Side-chain replacements in a minibinder against a DUF6471 domain protein

The target was a DUF6471 domain-containing protein from Alphaproteobacteria, with the sequence: MVICLEVHLPVKSKLKASPPPKPEARKSLEINVEYEKRAKDLLRAMLKETENDYEALAEKLNAMGIEISARGLENKISRGGFSAAFLLQCREALNLPPLA

The starting design was a 90-residue minibinder: MSDAERIDMALFMIFVRYFERADDLRRGARSREAMLALFRDLERDADSLLRFIDRDAEAESEEERREIAELRRMLLRLRAGIRRIIRRLS

Computed backbone of the complex, before any changes:
């Protein structure tokens, strides 16, 4: 119920089972893909705004103790399956405000 | 899917919306009243997720309990940022 905000709750509240997707589950996957794309766009905009490329960001992340190569970073961003924590780490690495 | 995963997904979506709206605010892309309404929507969603964490979420392991606690801390920081923007726009 609480997760009903703007998050579509097609994912089962029962949690652990991984049955074949239901139609509602497929819509949930589509909204996840949309948010992944939007997150990729945000990260790319962050790089453009700070005048950094993937190599520079990877170097900064490594300086923070986050081990990732520039190619690994590019692959991670390209796939779009990164967490809120990763997005915040990237903002910190780029000296952007963590939360405005 | 676990409650930690549900919380993570919900928090991720709020973060995406937050940064998009923060960018709009910085660029002056919308009126003050439109921006205020958009950030009040985020506050409602953050509050609802926090209530789920505090009242309904169940950890199945000690590791999951720690994950949920970390997500809760991130959510509280996000909500504080949202509220700061709302105060500034009000």

The site combined two helical stretches of the target, I31 to E49 and A84 to R91, with loop residues including F82, S83 and L99. The binder met it mainly through helix 1, with some help from helix 3. All structures and binding outcomes described here were computed, not measured. Each variant was compared with the current lead, initially the starting design.

The first replacement, S2->R, was predicted to be neutral for binding. Neither serine nor arginine at this loop position near the binder's N-terminus held a steady contact with the target. Binder D8 gained a hydrogen bond to the backbone of target A84, without apparent benefit, and the lead was unchanged.

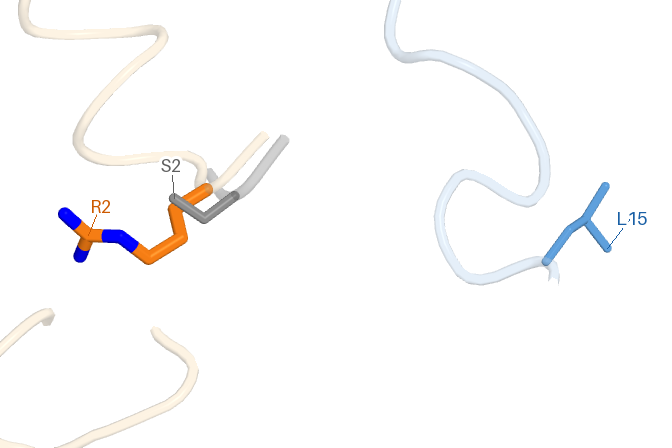
S2->R near target L15, with the old side chain gray, the new one orange and target residues blue, as in all the close-ups. The close-ups each come from a single predicted structure, whose polar contacts are dashed; only those that persist from model to model count as bonds in the text.

Relative to the current lead, M13->Y with R17->K was predicted to bind less well. In binder helix 1, M13 had packed against target I31 and Y35. The tyrosine lost I31, kept Y35 and hydrogen-bonded to target N32, while K17 lay against Y35 as the arginine had. The pose shifted, perhaps to accommodate the rigid ring, but the loss could not be assigned to either replacement alone. Both were dropped.

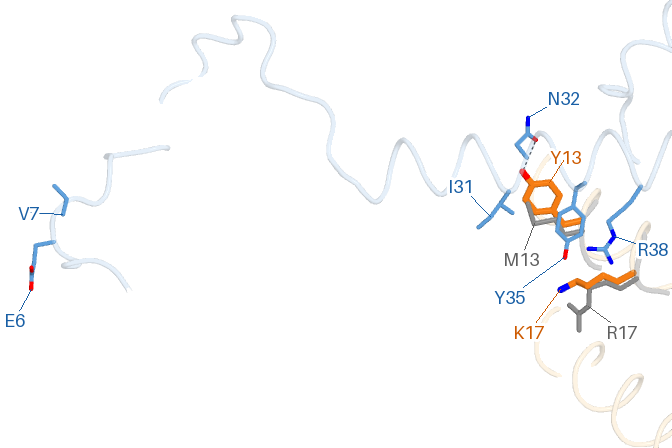
M13->Y and R17->K, with target I31, N32, Y35 and R38.

Bearing S48->A in helix 2, the binder was expected to hold the target with unchanged strength. The serine had only grazed target L5, and the alanine had no steady partner. Although the pose moved, the hydroxyl appeared dispensable. The lead stayed as it was.

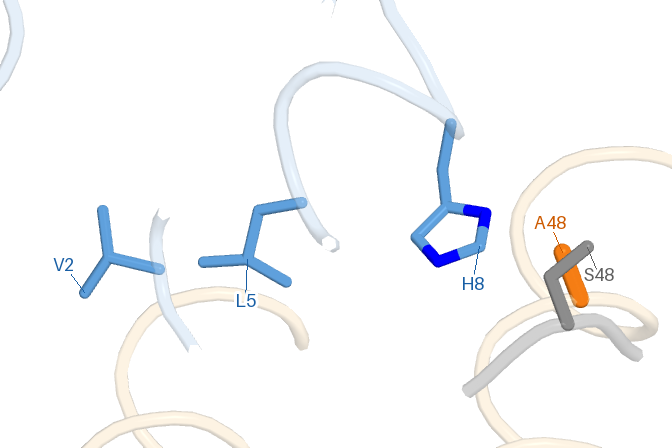
S48->A, with target V2, L5 and H8.

A10->S was predicted to leave the binder attached about as tightly. Although it lay in helix 1, position 10 made no lasting target contact with either side chain, so the added hydroxyl had no evident partner. The pose shifted, and the replacement was not kept.

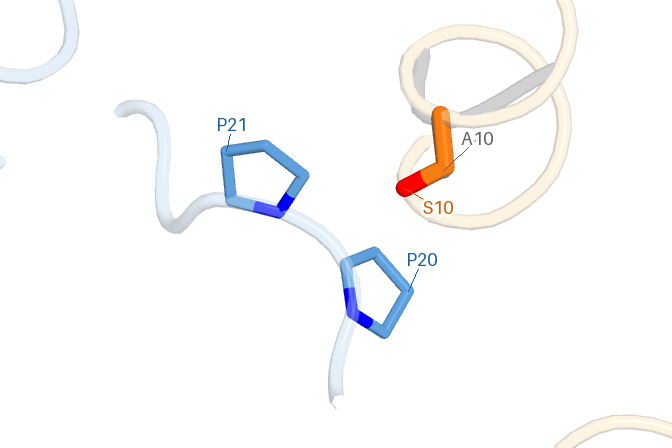
A10->S near target P20 and P21, with the old binder laid onto the new pose.

The R26->Y variant was modelled as a weaker binder. In helix 1, R26 had formed a salt bridge with target E49. The uncharged tyrosine found no steady contact and the pose changed, suggesting that the charge pair had helped to position the helix. Arginine was retained.

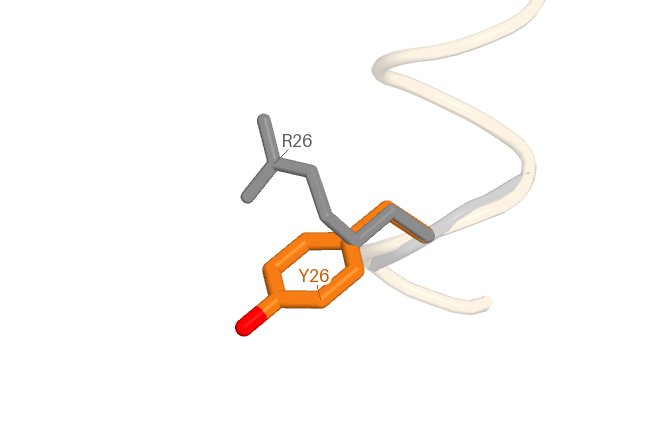
R26->Y, with the old binder laid onto the new pose and no target residue close enough to draw.

M9->R amounted to a large upgrade in predicted binding. The methionine in helix 1 had packed against target N32, whereas the arginine hydrogen-bonded to the backbone of target F82. In the shifted pose, binder D8 packed against target S83 and hydrogen-bonded to the A84 backbone, and binder F12 exchanged target S83 for E36. Arginine's long side chain can donate hydrogen bonds to exposed carbonyls, and it plausibly helped seat the helix against this loop. The variant became the current lead.

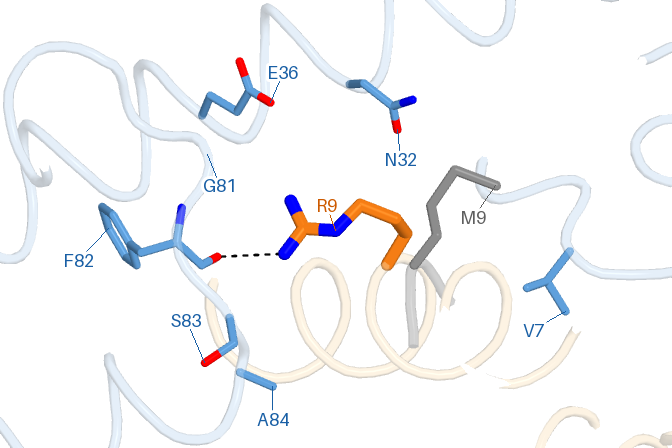
M9->R, with target N32, E36, G81, F82, S83 and A84.

Compared with this lead, F19->V was expected to bind less well. The ring, in binder helix 1, had reached target L42, L87 and R91, but valine no longer touched L87. Nearby, binder F15 traded target A84 for L87. Valine was presumably too short to fill this largely hydrophobic space, and phenylalanine stayed.

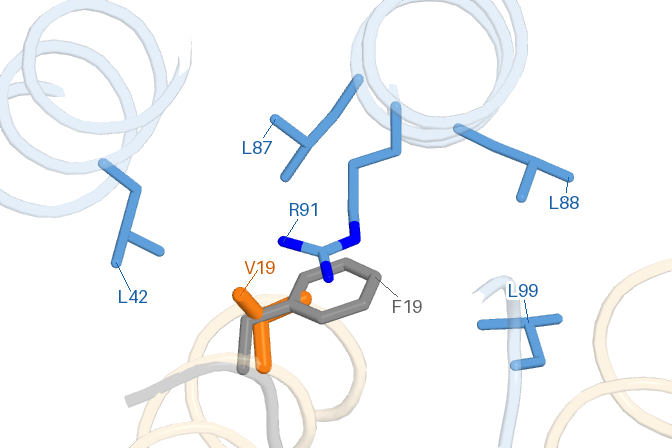
F19->V, with target L42, L87, L88, R91 and L99.

With Y18->I in helix 1, the binder's computed affinity was about the same. Both side chains packed against target L99, a contact that an aliphatic group could apparently supply as well as a ring. The lead did not change.

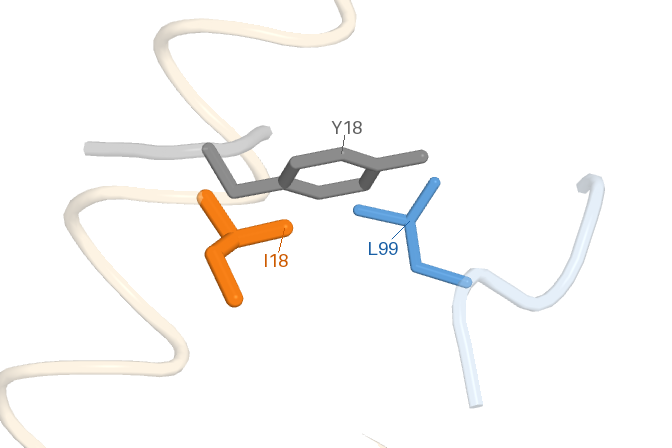
Y18->I, with target L99.

Together, V16->Y and D45->Y were predicted to leave the binder holding the target far less tightly. V16, in helix 1, had nestled among target Y35, R38, A39 and L42, and the tyrosine kept only R38 and L42. Y45, in helix 2, brushed target I31 where the aspartate had made no steady contact. The pose shifted, and binder R9 lost its bond to target F82. Crowding at position 16 was a likely cause, though it was not tested alone, and the pair was rejected.

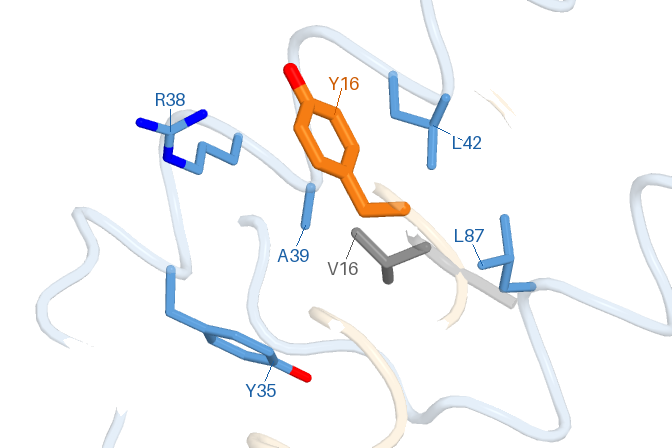
V16->Y, with target Y35, R38, A39, L42 and L87.

The variant combining V16->S and R26->Q was a weaker binder in the prediction. Serine kept only target R38 from the valine's contacts. Glutamine lost target E49, which R26 only just reached in this lead. Again the pose moved and binder R9 let go of target F82. A small polar residue may have left the hydrophobic patch at position 16 poorly covered, but either replacement could have contributed, and neither was kept.

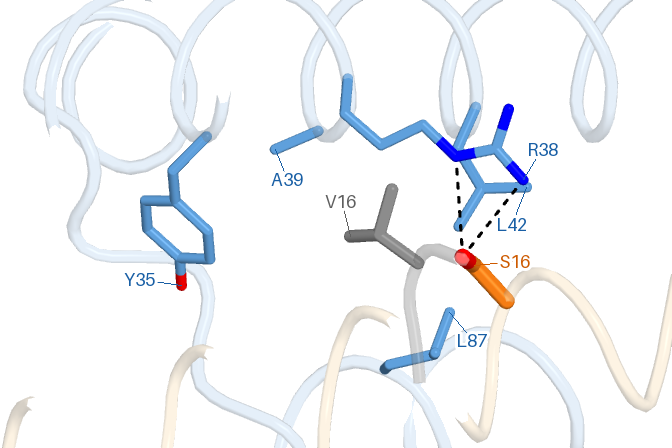
V16->S, with target Y35, R38, A39, L42 and L87.

E20->D was a large downgrade in predicted binding. The glutamate in helix 1 had both paired with target R38 and packed against target L42. Aspartate, one methylene shorter, kept the salt bridge but lost the packing. The pose shifted, and binder R9 left target F82 for N32 and Y35. Reach therefore seemed to matter as well as charge, perhaps because the shorter bridge pulled the helix out of place. Glutamate was retained.

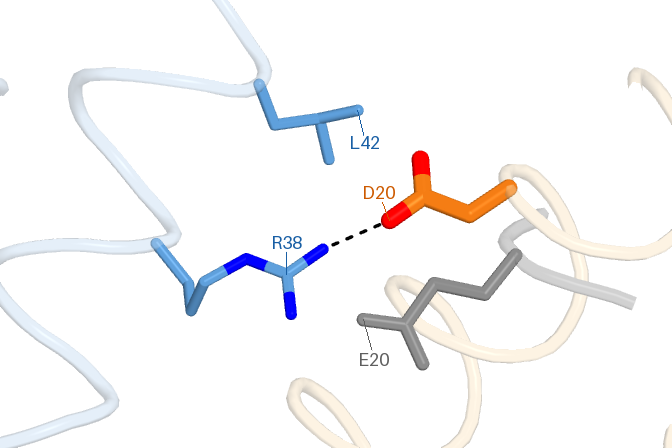
E20->D, with target R38 and L42.

Relative to the current lead, L11->H was computed to bind about the same. Leucine in helix 1 had packed against target A84, which histidine scarcely touched. In the altered pose, binder D8 and R9 lost their backbone hydrogen bonds, while binder R9, F12 and F15 gained packing on target N32, S83 and L87, respectively. These changes may have offset one another, so the hydrogen bonds did not appear indispensable. The lead was unchanged.

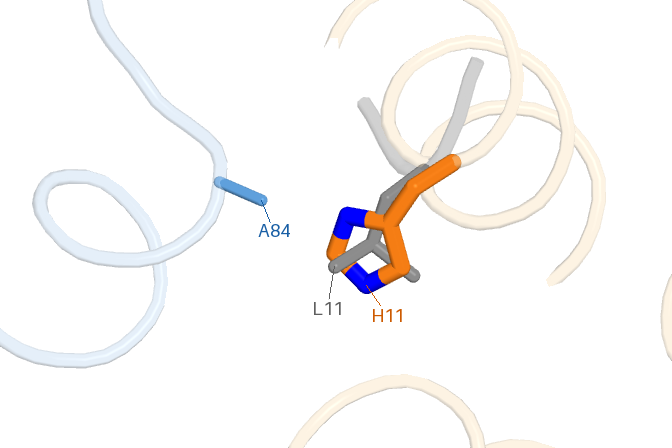
L11->H, with target A84.

Bearing F15->L in helix 1, the binder was predicted to bind more strongly. Phenylalanine had contacted target A84, L88 and L99, and leucine kept A84 and L88 in a shifted pose. The contacts alone did not explain the gain, although a smaller hydrophobic side chain may have let the helix settle more comfortably. This variant became the current lead.

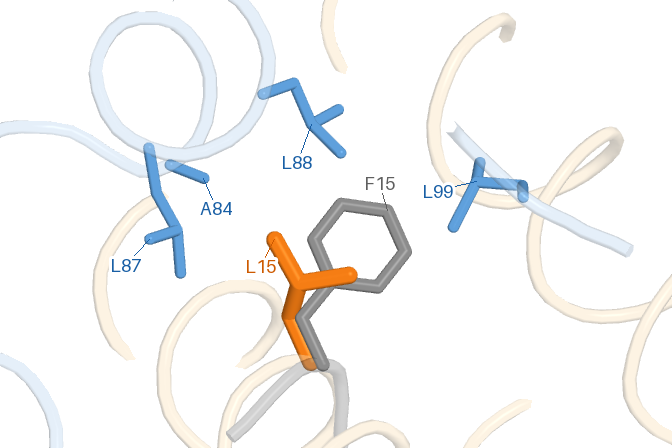
F15->L, with target A84, L87, L88 and L99.

E70->R left predicted binding about as tight. The glutamate in helix 3 had no steady target contact, and arginine merely skimmed target A85 and Q89, while binder M74 added packing on target A84. Reversing a charge at the rim seemed to matter little, and the replacement was not adopted.

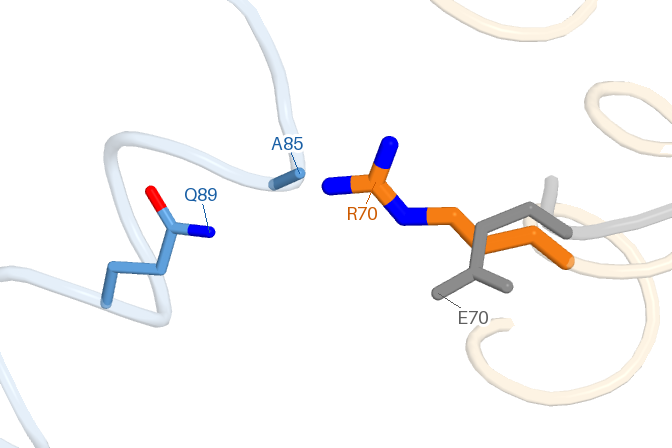
E70->R, with target A85 and Q89.

The variant carrying M1->Q and L78->A was computed to be a stronger binder. Position 1, in the terminal loop, had no steady target contact before or after. In helix 3, alanine gave up the leucine's packing on target L99. Binder R17 gained a hydrogen bond to target Y35, and binder Y18 lost one to the backbone of target A100. These contacts offered no clear explanation, and neither replacement could be credited alone. Both passed into the new lead.

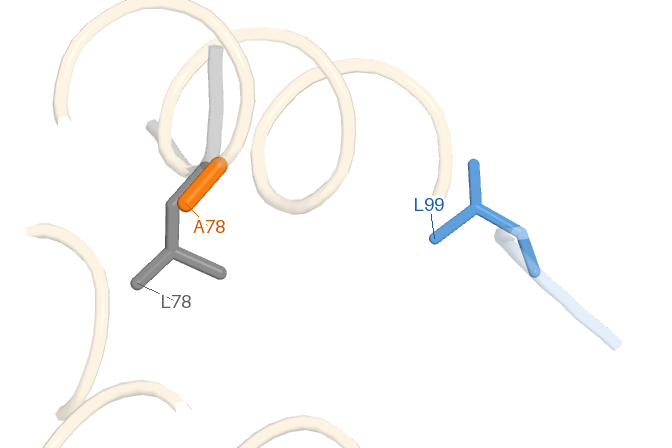
L78->A, with target L99.

F19->E was a downgrade in predicted binding. The binder's phenylalanine had packed against target L42, L87, L88 and R91. Glutamate formed a salt bridge with R91, kept L42 and reached target M46, but lost L87 and L88. Binder L15 picked up L87, and binder R17 lost its hydrogen bond. As with valine, removing the ring was costly, and a charge pair apparently could not replace its hydrophobic packing. F19 stayed.

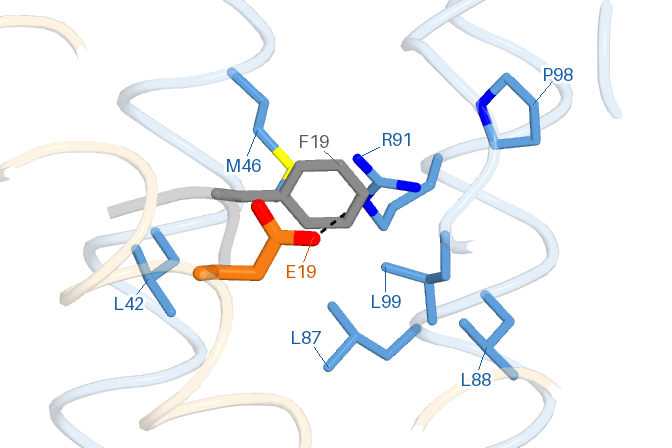
F19->E, with target L42, M46, L87, L88 and R91.

Compared with the current lead, M13->Q was predicted to bind about equally well. The binder's methionine had packed against target I31, N32 and Y35. Glutamine kept Y35 and hydrogen-bonded to N32, while binder R17 lost its bond to Y35. A flexible polar side chain of similar length thus appeared acceptable here, but it did not displace methionine.

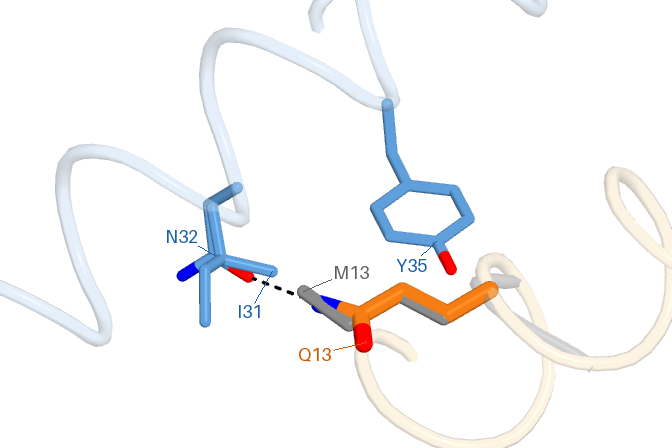
M13->Q, with target I31, N32 and Y35 and the old binder laid onto the new pose.

With M74->I in helix 3, the binder was expected to bind with unchanged strength. Despite a shift in pose, isoleucine packed against target A85 and L88 as methionine had, suggesting that either hydrophobic shape would serve. The lead stood.

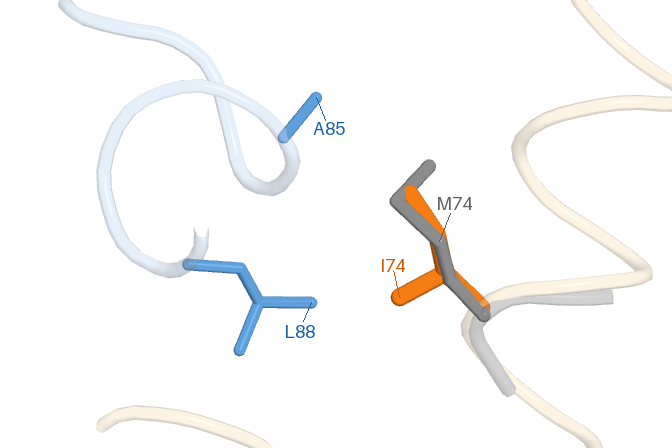
M74->I, with target A85 and L88.

L75->A was modelled as leaving the binder gripping the target about as tightly. Neither side chain at this helix 3 position made steady contact with the target, so the shortening removed no lasting interaction. It was not carried forward.

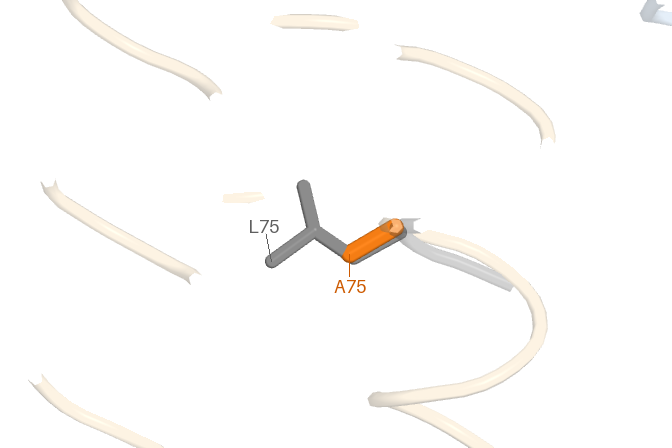
L75->A, with no target residue close enough to draw.

The best design overall carried M1->Q, M9->R, F15->L and L78->A. It was predicted to bind far better than the starting design, with a confidently modelled interface, and its sequence was: QSDAERIDRALFMILVRYFERADDLRRGARSREAMLALFRDLERDADSLLRFIDRDAEAESEEERREIAELRRMLLRARAGIRRIIRRLS

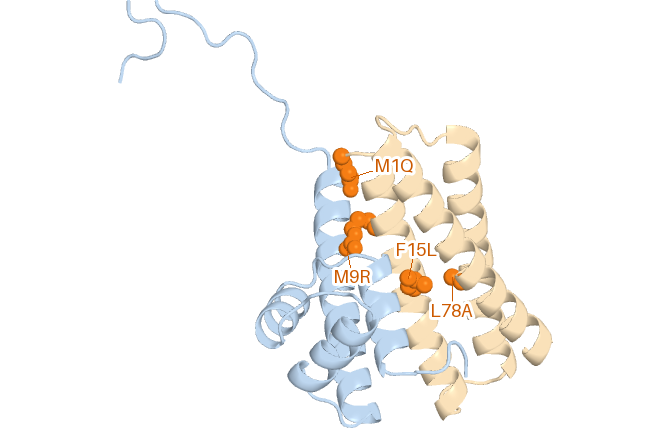
The final complex, with the target pale blue, the binder pale orange and side chains that differ from the start as orange spheres.

For this target, the predictions favored a binder helix with a hydrophobic face and polar residues at its edges. On that face, F12 and V16 covered the target surface around Y35 and A39, leucine was preferred to phenylalanine at position 15 against target A84 and L88, and the large ring of F19 spanned target L42, L87, L88 and R91. At the edges, the predictions favored arginine at binder position 9 beside the target F82 backbone, supported by D8, along with a full-length glutamate at 20 for target R38 and L42 and arginine at 26 for target E49. Binder positions 11, 13, 18 and 74 each accepted an alternative side chain, and single replacements away from the interface made little difference.

The changes to avoid were a small or charged residue at binder position 19, a shorter acid at 20 and tyrosine in place of the charge at 26. Bulky or small polar residues at 16, and tyrosine at 13 with lysine at 17, were also disfavored, though only on the evidence of paired replacements. Throughout, a well-fitting side chain seemed to do more for predicted binding than an added contact alone.